Reading a helix against its target: questions and worked answers

The target is the spermatogenesis-associated protein 6 N-terminal domain-containing protein from Schistocephalus solidus, a tapeworm; the chain used here may be one domain of it.

Target sequence: MPALKFEGTLILKRLFPVDTYLNYRDDVCVFINIFDTVKLSKLSEPTFPLEIHEIFSFEKVFYDASSSYDLCRKLEDIPVTIELRQVTDCHRGGSLLAYFDGNARDLFDPCPVFCSTLGTNRELLMRSNKSSSPRLEFSTSTKIVPYVPSPPVNSVCSSVT

The binder is a minibinder of 63 residues, built from three helices.

Starting binder sequence: PSREERHEFLQMYYELQVKIKRAPDSKEKERLKRLVEEANKEKDFKKGFRNLRKLYDYAKRNQ

Predicted starting complex, target first:
């Protein structure tokens, strides 16, 4: 069995604070870390609901997955971090406003067959130091395919063609 | 600094944090953490950006 590649697309739509007002009008940004890959939304004004509407693609090759079912099970061990941060001159790395910690299986909800699947619109709850949890509206798309590594470019030719 | 410049800084900063967390040598890990924070705290944004870029390029080469 060749290695398997998981391809996951995360579509972030809107972020709803229930009762949170920001003291500062500095830009906000959403951070995503999946498969040790960092993606950031565009910086935008902190007007809620935050209108994100951005697509983030992730992929990982699983050399030790014995089936698509086994790959989906391995996703349970893959951490997902999503953060809302406010970026100021004093906090260029961003002050944490809210966060979500989960796993890739729960986030992507993949079908354990060799097919493309489109998930429904969902919400996740983020933790915050405020009285209520912000909600992040999202959907996902997943695809599991056999993976055959391409030869390295330099192994083909070292001369001009 | 523009939104684009701040976004690029953030991208490098968080990619560096991931690479540092994965680094095997604890002395190198602590050195890089310190240097990243120095770049982050630099009052002159352009100087901080250049310093962070150097660290990012270093980490990319040693991946």
């Amino acid at each position: 069995m060749p290695a398997l590649k998981f391809e996951g697309t995360l579509i972030l739509k809107r972020l709803f604070p229930v009762d949170t007002y920001l003291n500062y009008r500095d830009d906000v940004c959403v951070f995503i870390n999946i498969f040790d890959t960092v993606k950031l939304s565009k910086l935008s004004e902190p007007t809620f609901p935050l209108e994100i509407h951005e697509i983030f693609s992730f992929e990982k090759v699983f050399y030790d997955a014995s089936s698509s079912y086994d790959l989906c099970r391995k996703l349970e061990d893959i951490p997902v971090t999503i953060e809302l941060r406010q970026v100021t001159d004093c906090h260029r790395g961003g002050s944490l406003l809210a966060y979500f910690d989960g796993n890739a299986r729960d986030l992507f909800d993949p079908c354990p067959v060799f097919c493309s699947t489109l998930g429904t619109n969902r919400e996740l709850l983020m933790r915050s130091n405020k009285s209520s949890s912000p909600r992040l509206e999202f959907s996902t798309s997943t695809k599991i395919v056999p993976y055959v590594p391409s030869p390295p470019v330099n192994s083909v030719c070292s001369s001009v063609t | 600094p523009s939104r684009e410049e701040r976004h690029e800084f953030l991208q490098m900063y968080y990619e560096l944090q991931v690479k540092i967390k994965r680094a095997p040598d604890s002395k190198e890990k602590e050195r890089l953490k310190r240097l990243v924070e120095e770049a982050n705290k630099e009052k002159d944004f352009k100087k901080g950006f250049r310093n962070l870029r150097k660290l990012y390029d270093y980490a990319k080469r040693n991946q």

No binding is measured here: a structure prediction model supplies the complexes, and every verdict on binding is a computation from how it scored the interface. Whether any of these designs binds in reality is unknown.

The site on the target combines strands and loops. Its strands offer greasy side chains, among them Cys29, Phe31, Val38, Leu40 and Val87, with the charged Arg85 nearby. The loops around them bring acidic Asp27 and Asp36, the stretch from Ser41 to Glu45, and the stretch from Cys90 to Gly93. The binder meets this mostly with its first helix. There, Arg3 and Arg6 form salt bridges with the target's Asp27, Arg22 forms one with the target's Asp36, and Leu10 and Tyr14 lie over the strands. Farther along the binder, Asn40, Glu42, Lys43 and Phe45 gather around the target's Arg92. Each question below compares a variant with the working design, which is the best design found up to that point.

Would the variant with Leu10 to Tyr, Glu15 to Tyr and Val18 to Gln bind the target less well than the working design? Yes, far less well, by prediction, so the working design is unchanged. In the binder's first helix, Leu10 touches the target's Leu40, Val87 and Gly93; Tyr10 keeps only Val87 and adds a side-chain hydrogen bond to the backbone of Thr88. Glu15 has a marginal contact with the target's Val38, and Tyr15 has no steady one. Val18 rests on Asp36 and Val38, while Gln18 only grazes them. Contacts to the target's Arg92 from Phe9, Asn40 and Glu42 also vanish. A likely reason is that bulkier or more polar side chains suit this greasy surface poorly, but the three mutations cannot be separated.

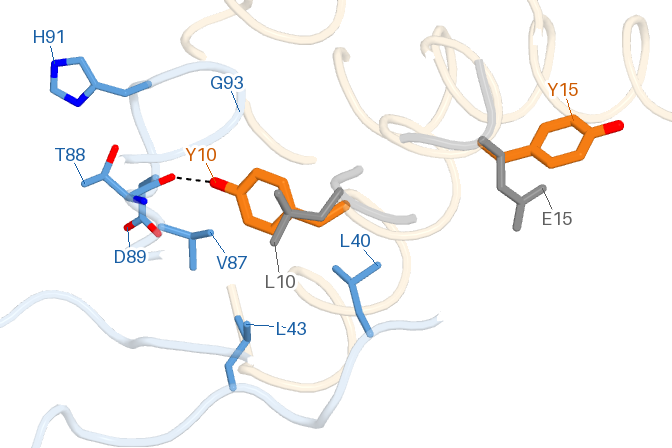
Leu10 to Tyr and Glu15 to Tyr near the target's Leu40, Val87 and Thr88, with the old side chains in gray, the new ones in orange and the target's residues in blue. The close-ups each come from a single predicted structure, whose polar contacts are dashed; a bond that most other predictions lack is treated as absent in the text.

Is it true, as a colleague thinks, that the Tyr14 to His variant binds the target more poorly than the working design? No, it is predicted to bind better, and His14 joins the working design. Tyr14, in the middle of the first helix, lies against the target's Phe31, Val38, Arg85 and Gly93, with hydrogen bonds to Arg85 and to the backbone of Gly93. His14 keeps Phe31, Arg85 and the bond to Gly93's backbone, but loses the rest. Fewer contacts and a better result do not explain each other; perhaps the smaller aromatic ring simply fits with less strain.

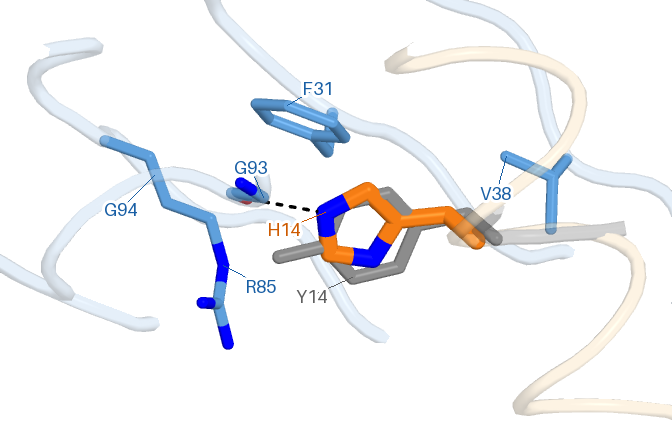
Tyr14 to His beside the target's Phe31, Val38, Arg85 and Gly93.

Would Arg6 to Lys together with His14 to Phe disrupt binding to the target? No, the computed binding is about the same, and the working design keeps Arg6 and His14. Near the start of the first helix, Arg6 holds a salt bridge with the target's Asp27; Lys6 gives that up and leans on Leu43 instead. Phe14 loses the hydrogen bond to Gly93's backbone, stays on Phe31 and Arg85, and adds Val38 and Leu40. A fair inference is that greasy contact gained roughly offsets polar contact lost, though the pair was tested only together.

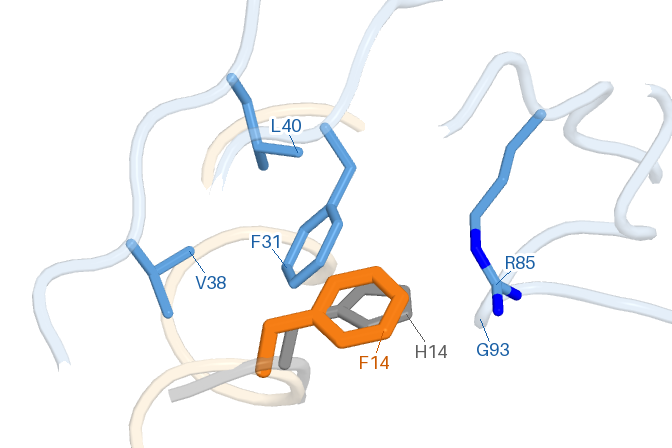
His14 to Phe beside the target's Phe31, Val38, Leu40 and Arg85.

Honestly, is Lys27 to Pro bad news for binding? It is neutral news: the prediction barely moves, and Lys27 stays. This residue is in the second helix and has no steady contact with the target, either as Lys or as Pro. The binder's Leu10 picks up the target's Cys29 in the new model, with no visible benefit. A position this far from the interface has little direct say in binding, which probably accounts for the result.

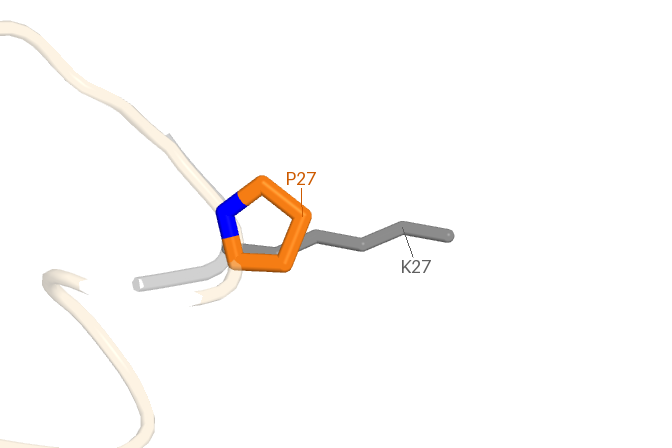
Lys27 to Pro, with no target residue close enough to be drawn.

Would the variant with Arg3 to Asn, His7 to Val and Glu42 to Trp bind the target less well than the working design? Yes, it is predicted to bind less well, so none of the three is kept. At the start of the first helix, Arg3 pairs with the target's Asp27 and rests on Leu43; Asn3 has only faint contact with either. One turn on, His7 makes a side-chain hydrogen bond to Ser41's backbone and touches Lys42 and Leu43, whereas Val7 retains Leu43 alone. In the loop, position 42 bonds to Arg92 through its own backbone both before and after. Losing a positive charge opposite Asp27 may well matter, but this variant does not isolate it.

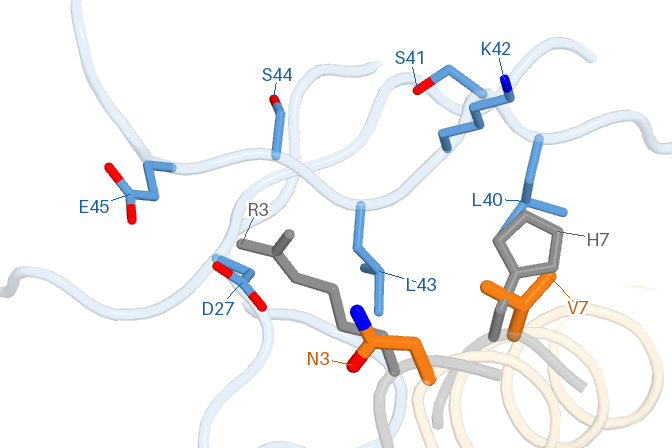
Arg3 to Asn and His7 to Val near the target's Asp27, Ser41, Lys42 and Leu43.

A colleague expects the Asn40 to Asp variant to bind more poorly than the working design. Is that right? No, binding is predicted to be comparable, and Asn40 remains for now. Asn40 sits in the second helix, where its backbone hydrogen-bonds to the target's Arg92. In this model Asp40 has only slight contact with Arg92 and Gly93. An acidic side chain near an arginine is reasonable chemistry, yet here it brings no computed gain.

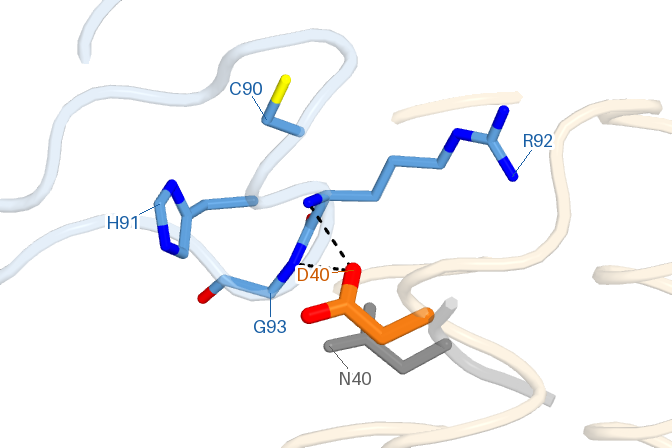
Asn40 to Asp near the target's His91, Arg92 and Gly93.

Would Asn40 to Asp combined with Leu52 to Met disrupt binding to the target? No, binding looks undisturbed in the prediction, and the working design stands. Asp40 now makes a side-chain hydrogen bond to the backbone of the target's Gly93, in place of the backbone bond Asn40 made to Arg92. Position 52, in the third helix, has no steady target contact with either side chain. One polar contact replacing another would fit an even result.

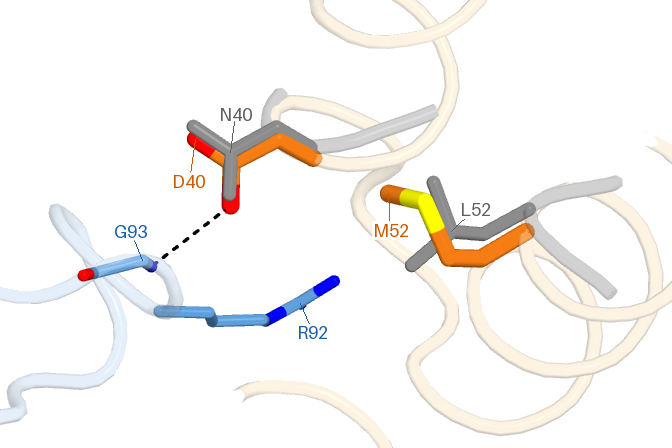
Asn40 to Asp and Leu52 to Met, with the target's Arg92 and Gly93.

Is the pairing of His7 to Arg with Leu10 to Met bad news for binding, honestly? No, good news: predicted binding rises, and both mutations enter the working design. His7 bonds to Ser41's backbone and touches the target's Lys42 and Leu43. Arg7 bonds through its side chain to the backbones of both Leu40 and Ser41, and lies on Leu40 and Leu43. Met10 keeps Leu40, Val87 and Gly93, trading Phe31 for Cys29 and Arg85. Arginine's longer, polar side chain and methionine's flexible, greasy one plausibly suit their surroundings, but the gain belongs to the pair.

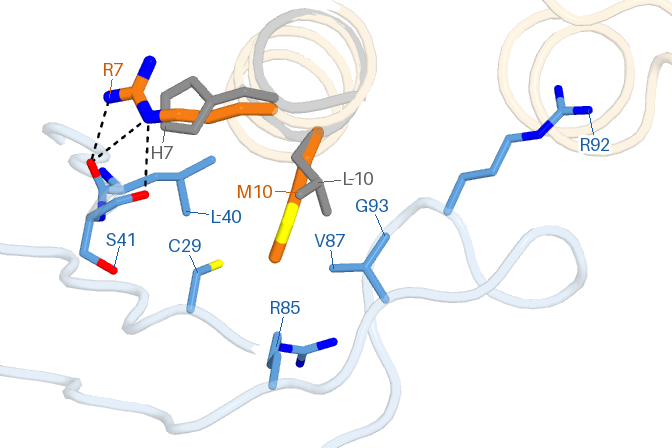
His7 to Arg and Leu10 to Met near the target's Cys29, Leu40, Ser41, Arg85 and Val87.

Would the Arg3 to Ile variant bind the target less well than the working design? Yes, far less well, according to the prediction, so Arg3 stays. Arg3 forms a salt bridge with the target's Asp27 and rests on Leu43; Ile3 has just a light touch on Leu43. New hydrogen bonds from Asn40 and Lys43 at the target's Arg92 and Gly93 do not rescue the result. With no other mutation present, the loss can be laid to this change, and the likeliest reason is that an uncharged side chain cannot answer Asp27.

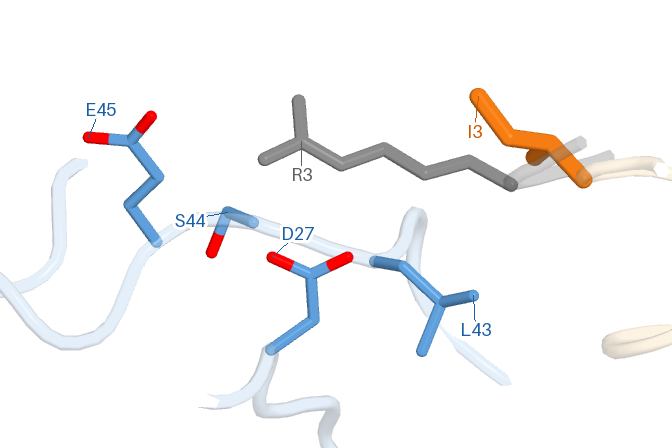
Arg3 to Ile near the target's Asp27, Leu43, Ser44 and Glu45.

A colleague is convinced that the Gln17 to Leu variant binds more poorly than the working design. Do you agree? The prediction does not: binding is about equal, and Gln17 is retained. Position 17 is in the first helix, but its side chain has no steady contact with the target as Gln or as Leu. Being on the helix that binds is not the same as facing the target, which probably explains the lack of effect.

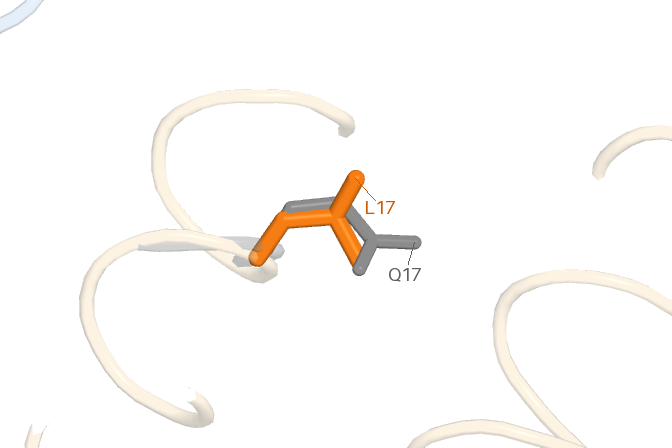
Gln17 to Leu, with no target residue close enough to be drawn.

Would Asn40 to Asp with Arg53 to Lys disrupt binding to the target? No, computed binding holds steady, and neither mutation is adopted. Asp40 keeps the backbone hydrogen bond to the target's Arg92 and adds one from its side chain to Arg92's backbone. Position 53, in the third helix, has no steady target contact before or after, and Lys preserves its positive charge. The additional bond seems to be worth little by this measure.

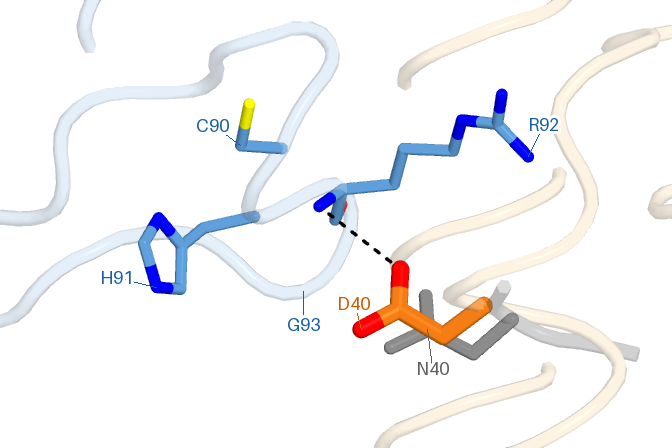
Asn40 to Asp near the target's Cys90, His91, Arg92 and Gly93.

And Asn40 to Asp alone, on the working design that now carries Arg7 and Met10: is it bad news for binding? Neutral news again, with predicted binding about the same, and Asn40 stays. The contacts match those just described: the backbone bond to the target's Arg92 persists, and Asp40's side chain adds a bond to Arg92's backbone. Asn and Asp are close in size and both polar, which may be why the position tolerates either.

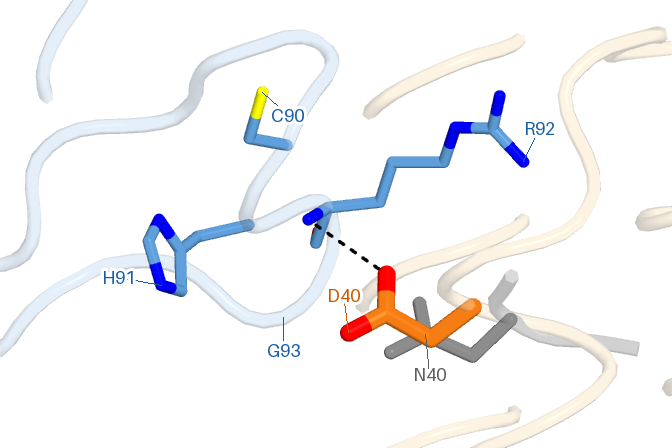
Asn40 to Asp, tested alone, near the target's His91, Arg92 and Gly93.

Would the variant with Arg3 to Trp, Gln11 to Met and Arg22 to Gln bind the target less well than the working design? Yes, far less well, as modelled, and all three are dropped. Trp3 loses the salt bridge with the target's Asp27 and only brushes Leu43. Gln11 makes a side-chain hydrogen bond to Val38's backbone and touches Leu40; Met11 gives up the bond but covers both residues. Arg22, at the far end of the first helix, has a salt bridge with Asp36, for which Gln22 substitutes a hydrogen bond. Losing positive charge opposite two acidic residues is a plausible cause, although the shares of the three mutations are unknown.

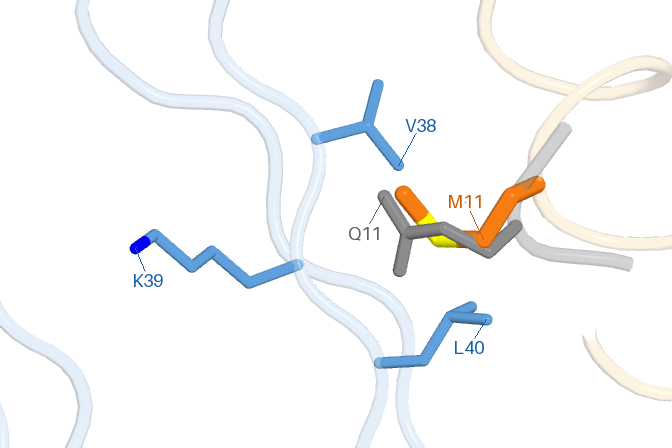
Gln11 to Met near the target's Val38, Lys39 and Leu40.

Is it true, as a colleague suggests, that the Leu16 to Thr variant binds the target more poorly than the working design? No, the two are predicted to be comparable, and Leu16 is kept. Position 16 is in the first helix, yet neither side chain has steady contact with the target. Elsewhere, Asn40 gains a side-chain hydrogen bond to Arg92's backbone, without a noticeable effect. As position 16 does not meet the target, a small response is unsurprising.

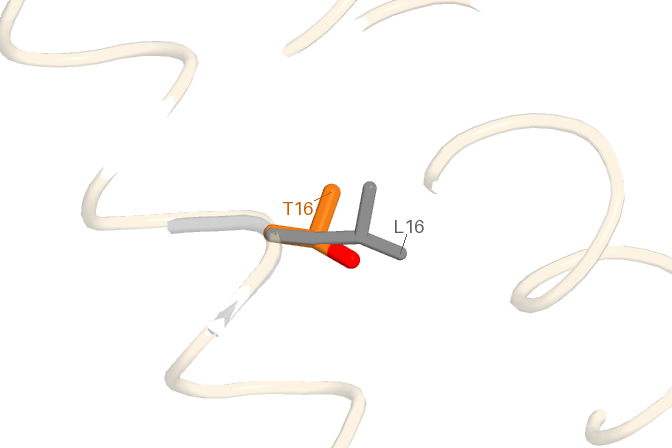
Leu16 to Thr, with no target residue close enough to be drawn.

Would Glu8 to Ala, Lys19 to Tyr and Asn40 to Asp together disrupt binding to the target? No, they are predicted to enhance it, and all three join the working design. Positions 8 and 19 are in the first helix and have no steady target contact before or after. Asp40 keeps the backbone bond to the target's Arg92 and adds its side-chain bond to Arg92's backbone. Since that mutation alone made no clear difference, it does not account for the gain by itself. The contacts do not show what Ala8 and Tyr19 contribute, so the improvement belongs to the set.

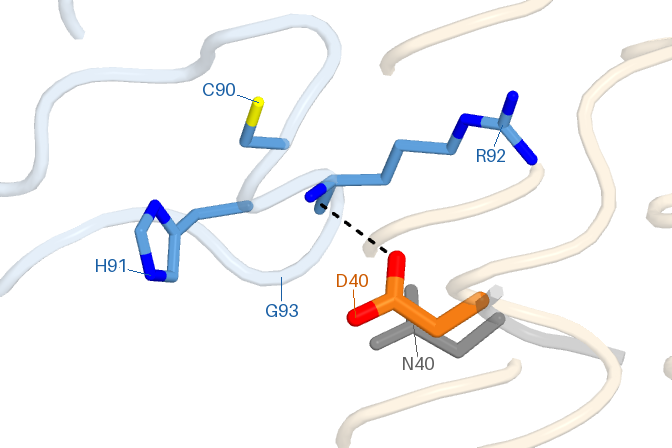
Asn40 to Asp near the target's Cys90, His91, Arg92 and Gly93.

Honest answer, please: is His14 to Leu bad news for binding? Yes, predicted binding suffers, and His14 stays. In the current model His14 touches the target's Phe31, Val38, Arg85 and Gly93, with a side-chain hydrogen bond to Gly93's backbone. Leu14 keeps Phe31 and Arg85 but loses the others, bond included. As the only mutation, it carries the blame. Leucine has neither an aromatic ring nor a polar group, and the lack of both is a reasonable explanation.

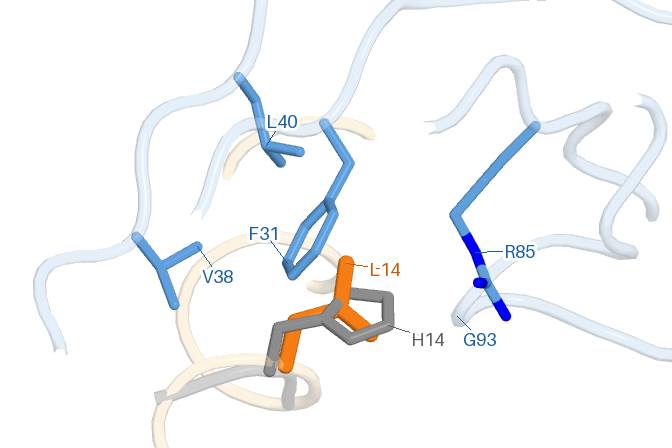
His14 to Leu near the target's Phe31, Val38, Arg85 and Gly93.

Would the variant with Phe9 to Leu and Glu15 to Ser bind the target less well than the working design? Yes, less well, by prediction, and the working design is unchanged. Phe9, on the first helix, lies against the target's Arg92, and Leu9 still does. Glu15 rests on Val38, while the shorter Ser15 has only faint contact. Around them, Arg6 leaves Asp27 and Leu43 for Val87 and Asp89, and Met10 loses Arg85. Smaller side chains covering less of the target may be the reason, but the two mutations were not tested apart.

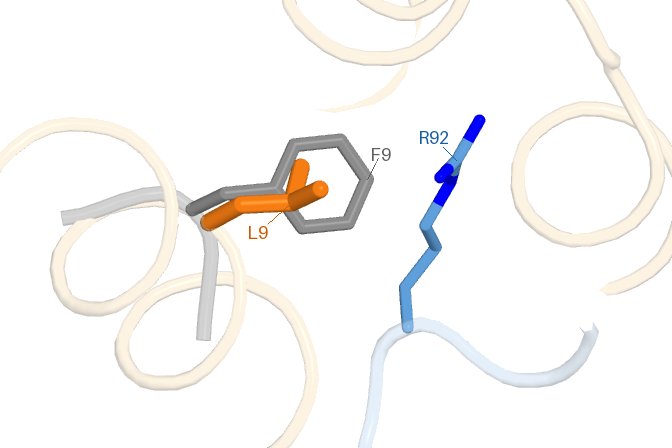
Phe9 to Leu near the target's Arg92.

The overall best is therefore the working design that took on Ala8, Tyr19 and Asp40, on top of His14, Arg7 and Met10. It is predicted to bind far better than the starting design.

Best binder sequence: PSREERRAFMQMYHELQVYIKRAPDSKEKERLKRLVEEADKEKDFKKGFRNLRKLYDYAKRNQ

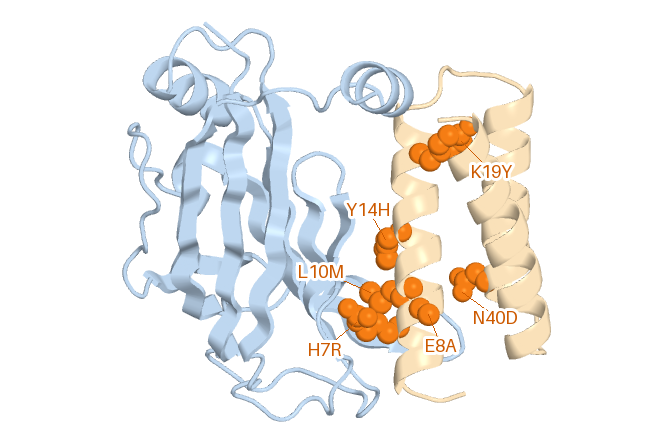
The whole final complex, with the target in pale blue, the binder in pale orange and the side chains that differ from the start as orange spheres.

What, then, does this target want from a binder? The predictions favor a first helix with positive charge at its ends and a mostly greasy middle. Position 3 is the clearest case: Arg faces the target's Asp27, and Ile alone costs a great deal, while variants with Asn or Trp there also fall. Arg22 opposite Asp36 looks worth keeping, though its loss was tested only in company. Arg6 seems more forgiving, since Lys appeared in a variant that held level.

In the middle, position 14 favors His over Tyr and over Leu; Phe, tested with Lys6, held level. Position 10 sits among Leu40, Val87 and Gly93, where flexible, greasy Met did well alongside Arg7, and Tyr appeared in a variant that fell far. At position 7, a side chain able to bond to the backbones of Leu40 and Ser41 looks better than Val, again with the doubt that comes from combined mutations. Phe9, Gln11, Glu15 and Val18 are sensible to leave alone, as every variant that changed them lost ground, always with other mutations present.

Near the target's Arg92, position 40 accepts Asn or Asp equally. Positions 16, 17 and 27 tolerate the changes tried, having no steady contact to lose. The main things to avoid are removing charge opposite Asp27 and giving up the ring at position 14 for a plain greasy side chain.